Biochemist: The target is a bacterial ribbon-helix-helix domain protein, the antitoxin component of a toxin-antitoxin system.

Target sequence: MPEKIYSFNGKDITMNVCIQIRAVVKLLQERFHIAFEEAVVLFYKSETYKTLQETENGLWAESAEYIADRYYEEQGK

Starting minibinder: QLEAILARRRRLKKKAEKKLKKLKKKKKSSSSSSASAATKELPIAAVETAIQFLSAMEKSPSSVSKMEEIIDFYEQLFDSLLAAN

Structural biologist: Every structure and binding outcome here is a prediction from a modeled interface, not a measurement.

Biochemist: What does Leu42→Thr/Phe53→Leu/Ala56→Ile do in the binder's second helix?

Structural biologist: It is predicted to impair binding, so the starting design remains the parent, our best so far. There, Phe53 nestles against the target's Tyr6, Thr14, Cys18 and Ile21, Ala56 meets Thr14, and Leu42 grazes Val40 and Val41. The new design has no reliable pose, leaving the cause open.

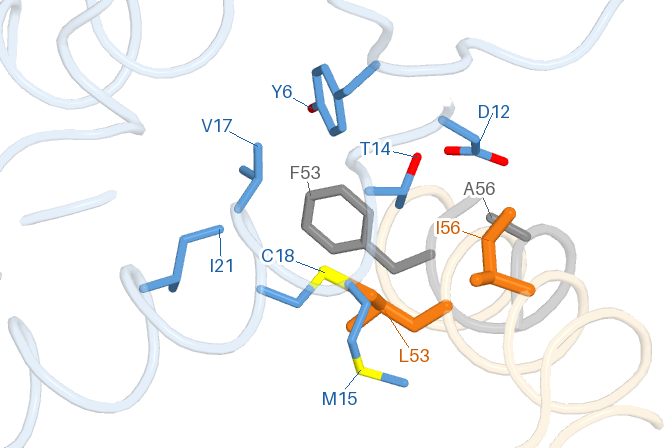
Phe53→Leu/Ala56→Ile near the target's Tyr6, Thr14, Cys18 and Ile21, with old side chains gray, new ones orange and target residues blue. Here and below, any dashes link polar atoms that lie close in one sampled model; the text goes by what most predictions agree on, which may be fewer bonds.

Biochemist: And Lys59→Arg/Ser80→Asp?

Structural biologist: The pair is predicted to impair binding. The parent's Lys59 forms a salt bridge with target Glu3, and Ser80 hydrogen-bonds to target Glu37. Arginine keeps the positive charge, whereas aspartate might repel Glu37, though no dependable pose confirms that.

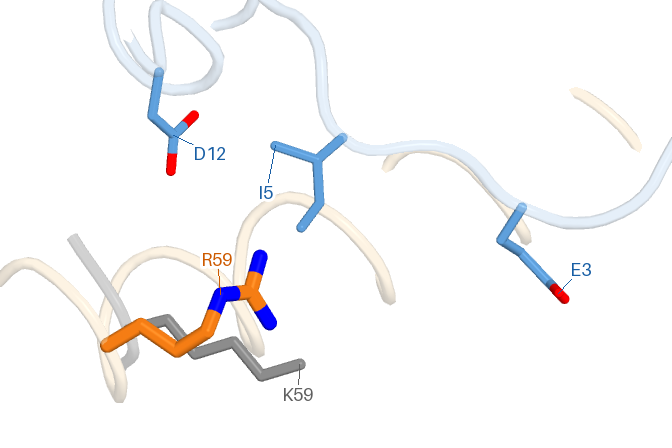
Lys59→Arg beside the target's Glu3, Ile5 and Asp12.

Biochemist: What about Thr39→Met/Gln76→Ile?

Structural biologist: Predicted binding is impaired. The binder's loop residue Thr39 only brushes target Val41, while Gln76 in the third helix rests against target Phe36. The new design cannot be placed with confidence, and the old contacts don't explain why.

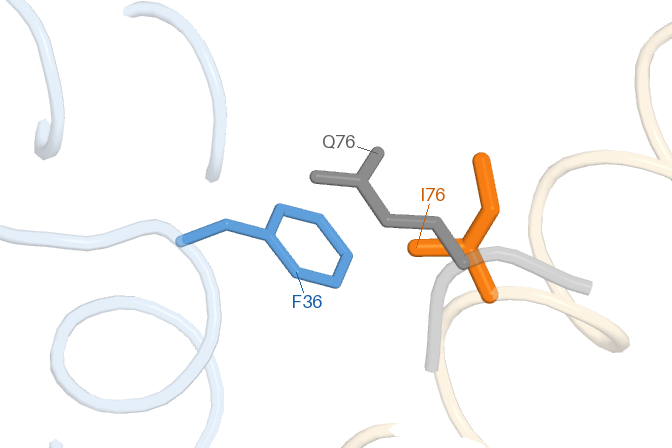
Gln76→Ile beside the target's Phe36.

Biochemist: How does Lys66→Pro/Tyr74→Gln/Leu81→Met fare, all in the third helix?

Structural biologist: It is predicted to impair binding. In the parent, Lys66 contacts the target's Ile19, Tyr74 skims Cys18 and Tyr44, and Leu81 meets Glu37 and Val40. Proline could disrupt the helix, but the new pose is uncertain and no change is isolated.

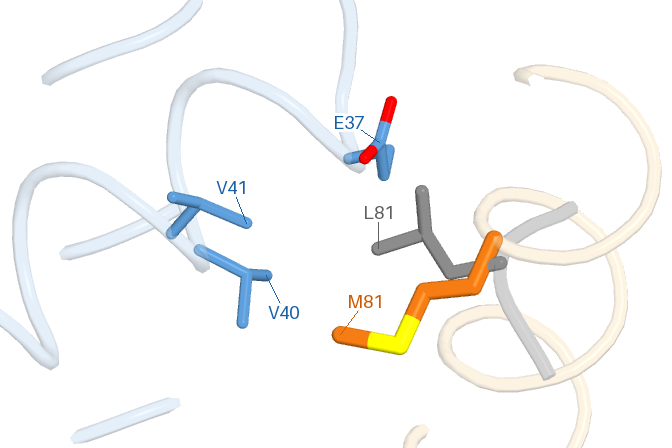
Leu81→Met near the target's Glu37, Val40 and Val41.

Biochemist: And Ala46→Met alone, in the second helix?

Structural biologist: That is predicted to improve binding, and it becomes the parent. Alanine reaches only the target's Tyr44, while methionine also reaches Val40 and Val41. Its long, flexible side chain probably covers more of this hydrophobic patch. Elsewhere, binder Ile70 gains target Arg22, and binder Ser62 slips from target Met15.

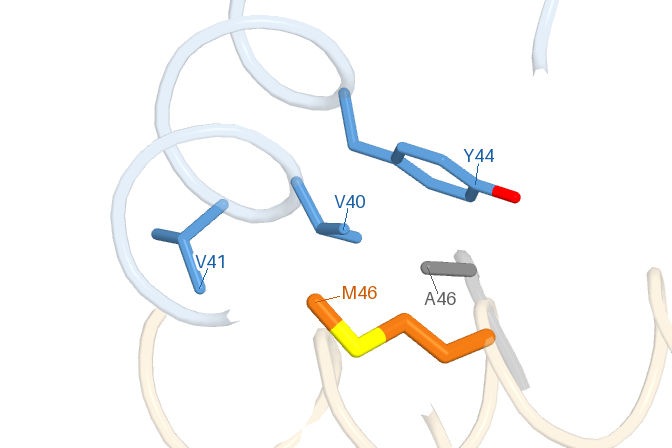
Ala46→Met with the target's Val40, Val41 and Tyr44.

Biochemist: What happens with Leu42→Ile/Pro43→Ser/Ile70→Thr?

Structural biologist: Predicted binding is severely impaired, and no trustworthy pose emerges. The parent's Leu42 lies against the target's Val41 and Lys45, Pro43 has no lasting contact, and Ile70 covers Cys18, Ile19 and Arg22. A smaller, polar threonine may suit that largely nonpolar surface poorly.

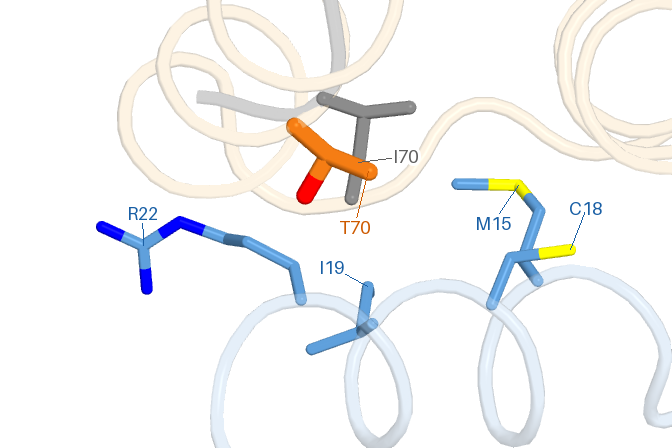
Ile70→Thr near the target's Met15, Cys18, Ile19 and Arg22.

Biochemist: And Met46→Ile/Ile70→Leu/Phe73→Leu?

Structural biologist: These are predicted to impair binding greatly. They alter the binder's Met46 and Ile70 contacts along with Phe73, which lies across the target's Arg22, Val25 and Phe36. All the replacements are hydrophobic, so reach and shape probably matter, although the new placement is unreliable.

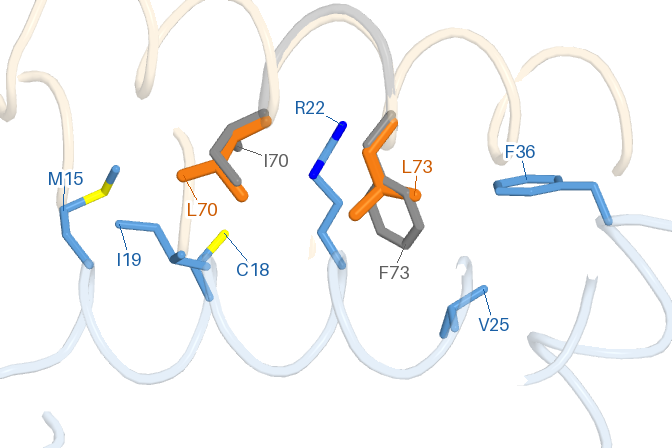
Phe73→Leu/Ile70→Leu overlaid on the parent's pose, near the target's Cys18, Ile19, Arg22, Val25 and Phe36.

Biochemist: What does Ser80→Val do by itself?

Structural biologist: It is predicted to impair binding. Valine keeps serine's contact with target Glu37 and adds Phe36, but binder Gln52 loses its hydrogen bond to the backbone of target Lys4, and Ile70 loses target Arg22. A nonpolar group may also be a poor neighbor for Glu37's charge.

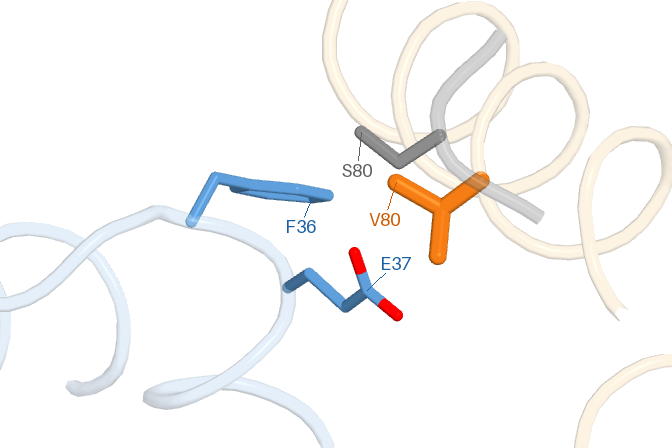
Ser80→Val beside the target's Phe36 and Glu37.

Biochemist: How about Met46→Ala/Phe53→Tyr/Tyr74→Phe?

Structural biologist: The prediction is sharply impaired binding, with no credible pose. Restoring alanine presumably gives up the reach to the target's Val40 and Val41. The hydroxyl added at binder position 53, near target Cys18, and the one removed at 74, near target Tyr44, can't be judged separately.

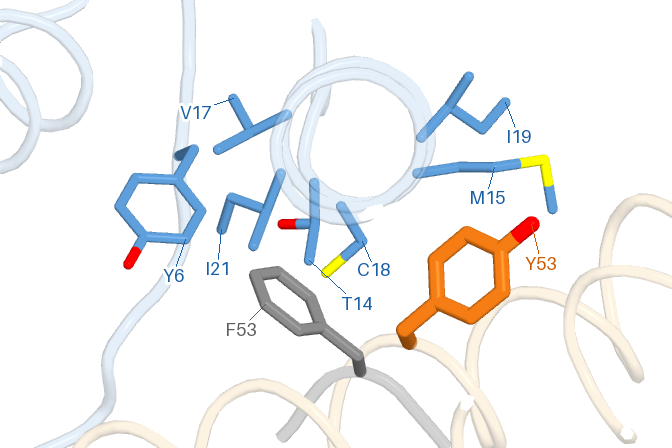
Phe53→Tyr among the target's Tyr6, Thr14, Val17, Cys18 and Ile21.

Biochemist: And Lys66→Leu?

Structural biologist: Predicted binding is essentially unchanged, so the parent stays. Leucine settles against target Ile19, which lysine only grazes, but binder Ile70 loses its own contact with Ile19. The gain and loss may cancel.

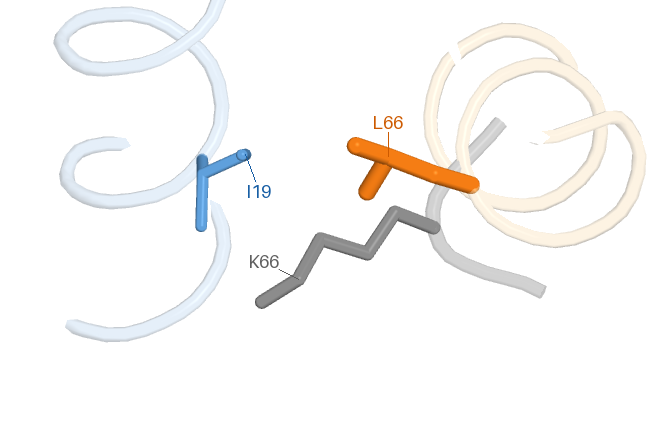
Lys66→Leu beside the target's Ile19.

Biochemist: What comes of Gln52→Asp/Phe53→Met?

Structural biologist: Binding is predicted to be heavily impaired. The parent's Gln52 hydrogen-bonds to the backbone of target Lys4, and Phe53 sits among the target's Tyr6, Thr14, Val17, Cys18 and Ile21. Aspartate is shorter, lacks glutamine's donor group and could repel target Glu3. Without a reliable pose, either change could be responsible.

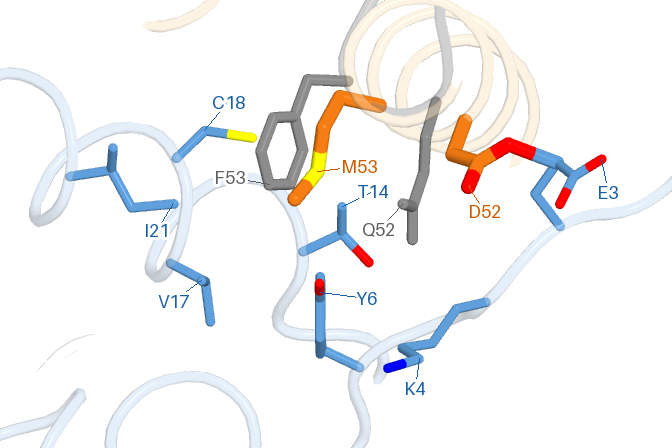
Phe53→Met/Gln52→Asp near the target's Glu3, Lys4, Tyr6 and Cys18.

Biochemist: And Phe53→Tyr/Ser62→Trp/Lys66→Leu?

Structural biologist: This design is predicted to impair binding. Tyr53 keeps most of phenylalanine's neighbors but loses the target's Val17, while Trp62 and Leu66 make firmer contact with Met15 and Ile19, respectively. Binder Ser80 leaves target Glu37. Leu66 alone is neutral, which points toward the aromatic changes without separating them.

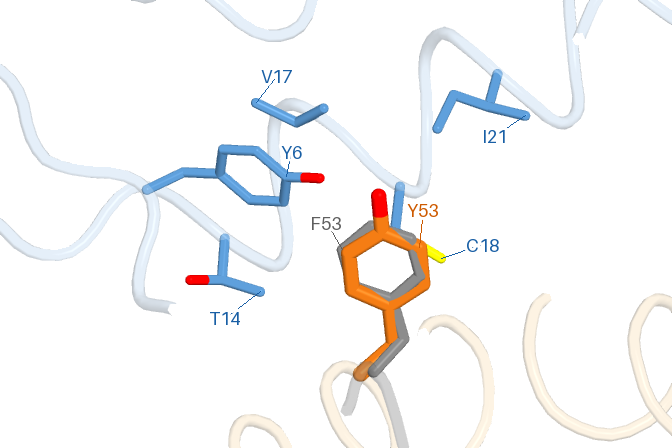
Phe53→Tyr with the target's Tyr6, Thr14, Val17, Cys18 and Ile21.

Biochemist: What about Ala45→Leu/Thr49→Asp/Ser80→Arg?

Structural biologist: Together they are predicted to improve binding, giving a new parent. Where threonine only skims the surface, Asp49 hydrogen-bonds to the target's Tyr6, Tyr44 and Tyr49, whose hydroxyls suit a carboxylate. Leu45 reaches target Tyr44, unlike alanine, and Arg80 forms a salt bridge with target Glu37. Any of them could contribute.

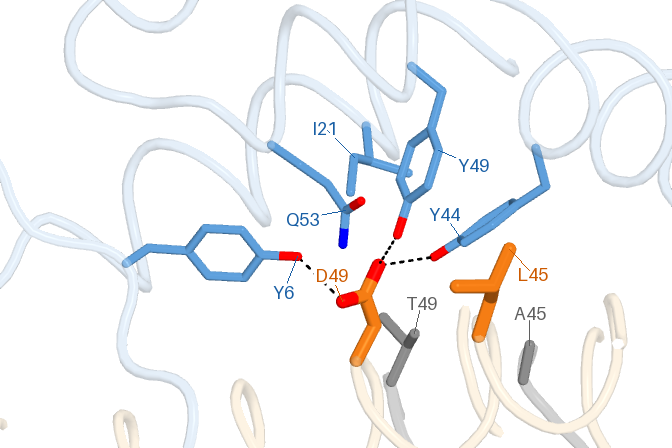
Thr49→Asp/Ala45→Leu near the target's Tyr6, Tyr44 and Tyr49.

Biochemist: And Ser62→Tyr/Ile70→Met?

Structural biologist: Predicted binding improves, and both carry forward. The binder's loop serine hardly reaches the target's Met15, whereas tyrosine lies against Met15 and Ile19. Met70 keeps isoleucine's contacts with the target's Cys18 and Ile19 and adds Arg22. Fuller coverage here seems to outweigh binder Phe73 and Leu77 losing target Val40.

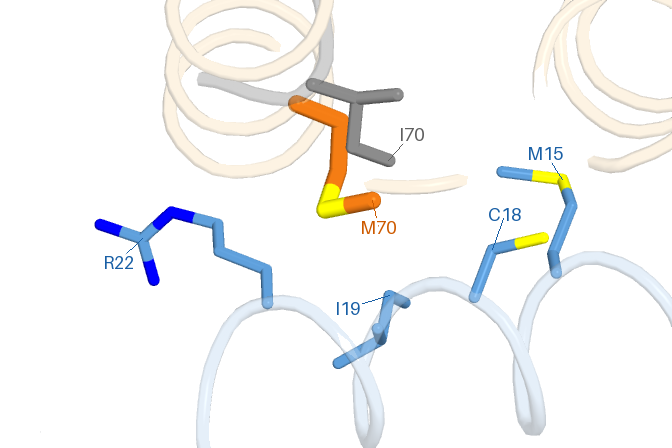
Ile70→Met beside the target's Met15, Cys18, Ile19 and Arg22.

Biochemist: How does Ser65→Asp/Lys66→Leu/Glu69→Ala compare?

Structural biologist: Binding is predicted to stay about level, so none is kept. Ala69 gives up glutamate's salt bridge to target Arg22, while Leu66 removes a positive charge near that arginine and still meets target Ile19. These effects may offset each other. Neither residue at binder position 65 makes steady contact.

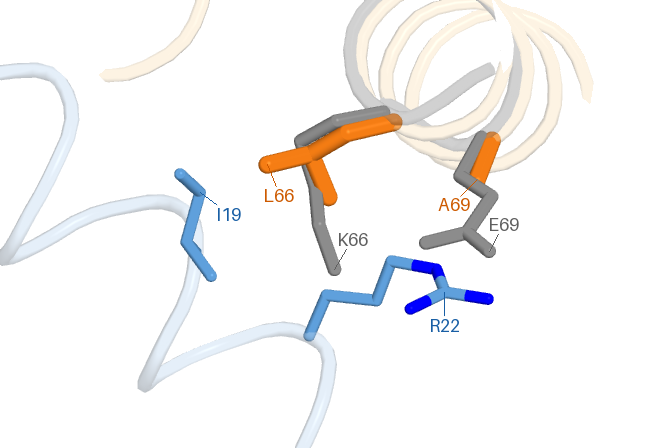
Lys66→Leu/Glu69→Ala near the target's Ile19 and Arg22.

Biochemist: And Phe53→Met/Glu69→Ala/Gln76→Arg?

Structural biologist: This combination is predicted to improve binding and becomes the parent. Met53 meets the target's Met15 and Cys18, as phenylalanine does by this stage, Arg76 retains Phe36, and Ala69 forfeits the Arg22 salt bridge. Those contacts don't explain the gain, though binder Leu77 and Leu81 pick up target Val40 and Val41, respectively. Methionine evidently can be accommodated at 53, at least in this background.

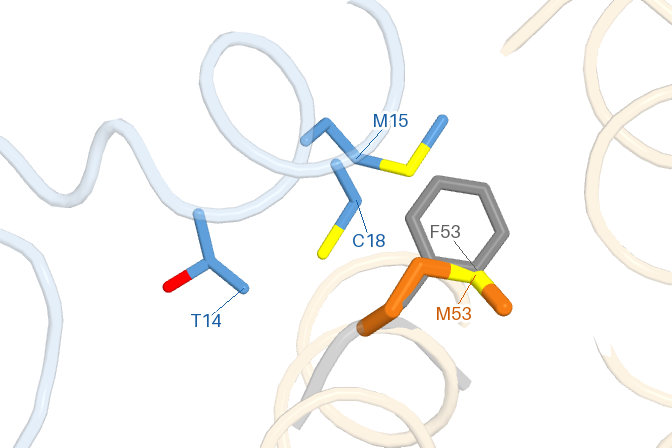
Phe53→Met with the target's Thr14, Met15 and Cys18.

Biochemist: What does Tyr74→Leu/Arg76→Glu do?

Structural biologist: It is predicted to impair binding substantially. The parent's Tyr74 contacts target Cys18 and hydrogen-bonds to target Tyr44, and leucine does neither. Glu76 still touches target Phe36, but reverses the charge near target Glu37. Both could hurt, and binder Met53 also loses target Met15.

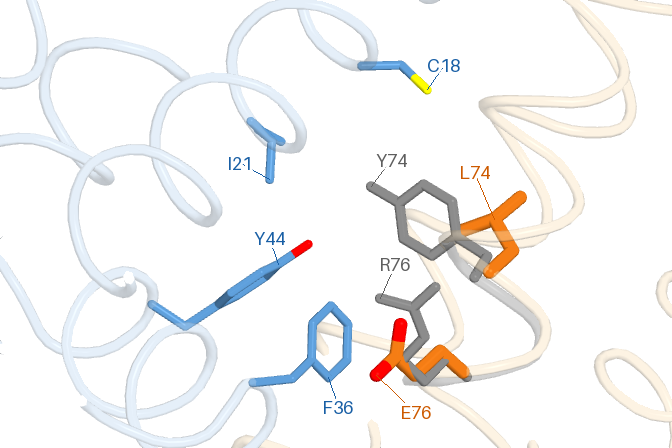
Arg76→Glu/Tyr74→Leu near the target's Cys18, Phe36 and Tyr44.

Biochemist: And Asp49→Ala?

Structural biologist: Predicted binding is drastically impaired. Alanine loses the hydrogen bonds to the target's Tyr6, Tyr44 and Tyr49, and binder Met46 comes away from target Val40 and Val41. As the only change, it suggests that Asp49 anchors this part of the interface.

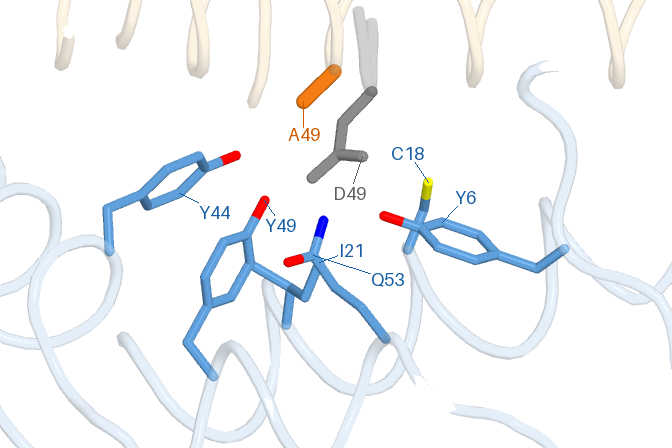
Asp49→Ala among the target's Tyr6, Tyr44 and Tyr49.

Biochemist: Which design is best overall?

Structural biologist: The one carrying Ala45→Leu/Ala46→Met/Thr49→Asp/Phe53→Met/Ser62→Tyr/Glu69→Ala/Ile70→Met/Gln76→Arg/Ser80→Arg. It is predicted to bind far better than the start, with a confidently modeled interface.

Final sequence: QLEAILARRRRLKKKAEKKLKKLKKKKKSSSSSSASAATKELPILMVEDAIQMLSAMEKSPYSVSKMEAMIDFYERLFDRLLAAN

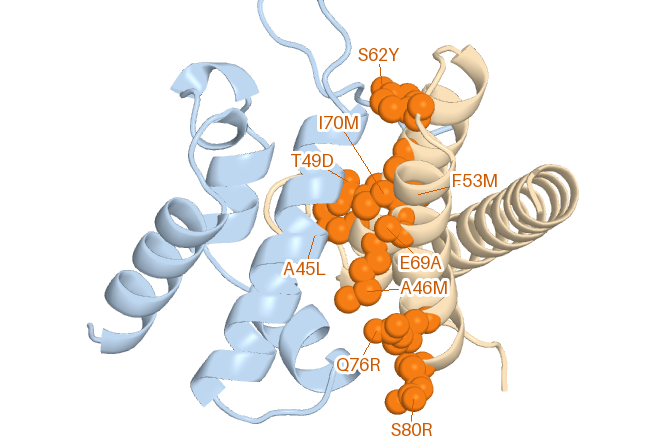
The final complex, with the target pale blue, the binder pale orange and side chains that differ from the start as orange spheres.

Biochemist: So what does this target want from a binder?

Structural biologist: The predictions most clearly favor aspartate at binder position 49, accepting hydrogen bonds from the target's tyrosines, and methionine at 46, spanning the target's Val40, Val41 and Tyr44.

The remaining evidence comes mostly from combined changes and modeled contacts. It favors methionines at 53 and 70 and tyrosine at 62 over the target's Met15, Cys18 and Ile19 surface. Binder Phe73, Leu77 and Leu81 cover the hydrophobic stretch around target Phe36 and Val40, and Leu45 adjoins target Tyr44. For polar contacts, the predictions favor binder Tyr74 bonding to target Tyr44, Gln52 bonding to the target's Lys4 backbone, and arginines at 76 and 80 near target Phe36 and Glu37.

They disfavor alanine at binder position 46 or 49 and valine at 80. Less certainly, they argue against acids at 52, 76 or 80, replacing Tyr74, and proline within the third helix. Extra hydrophobic contact alone does not guarantee better predicted binding.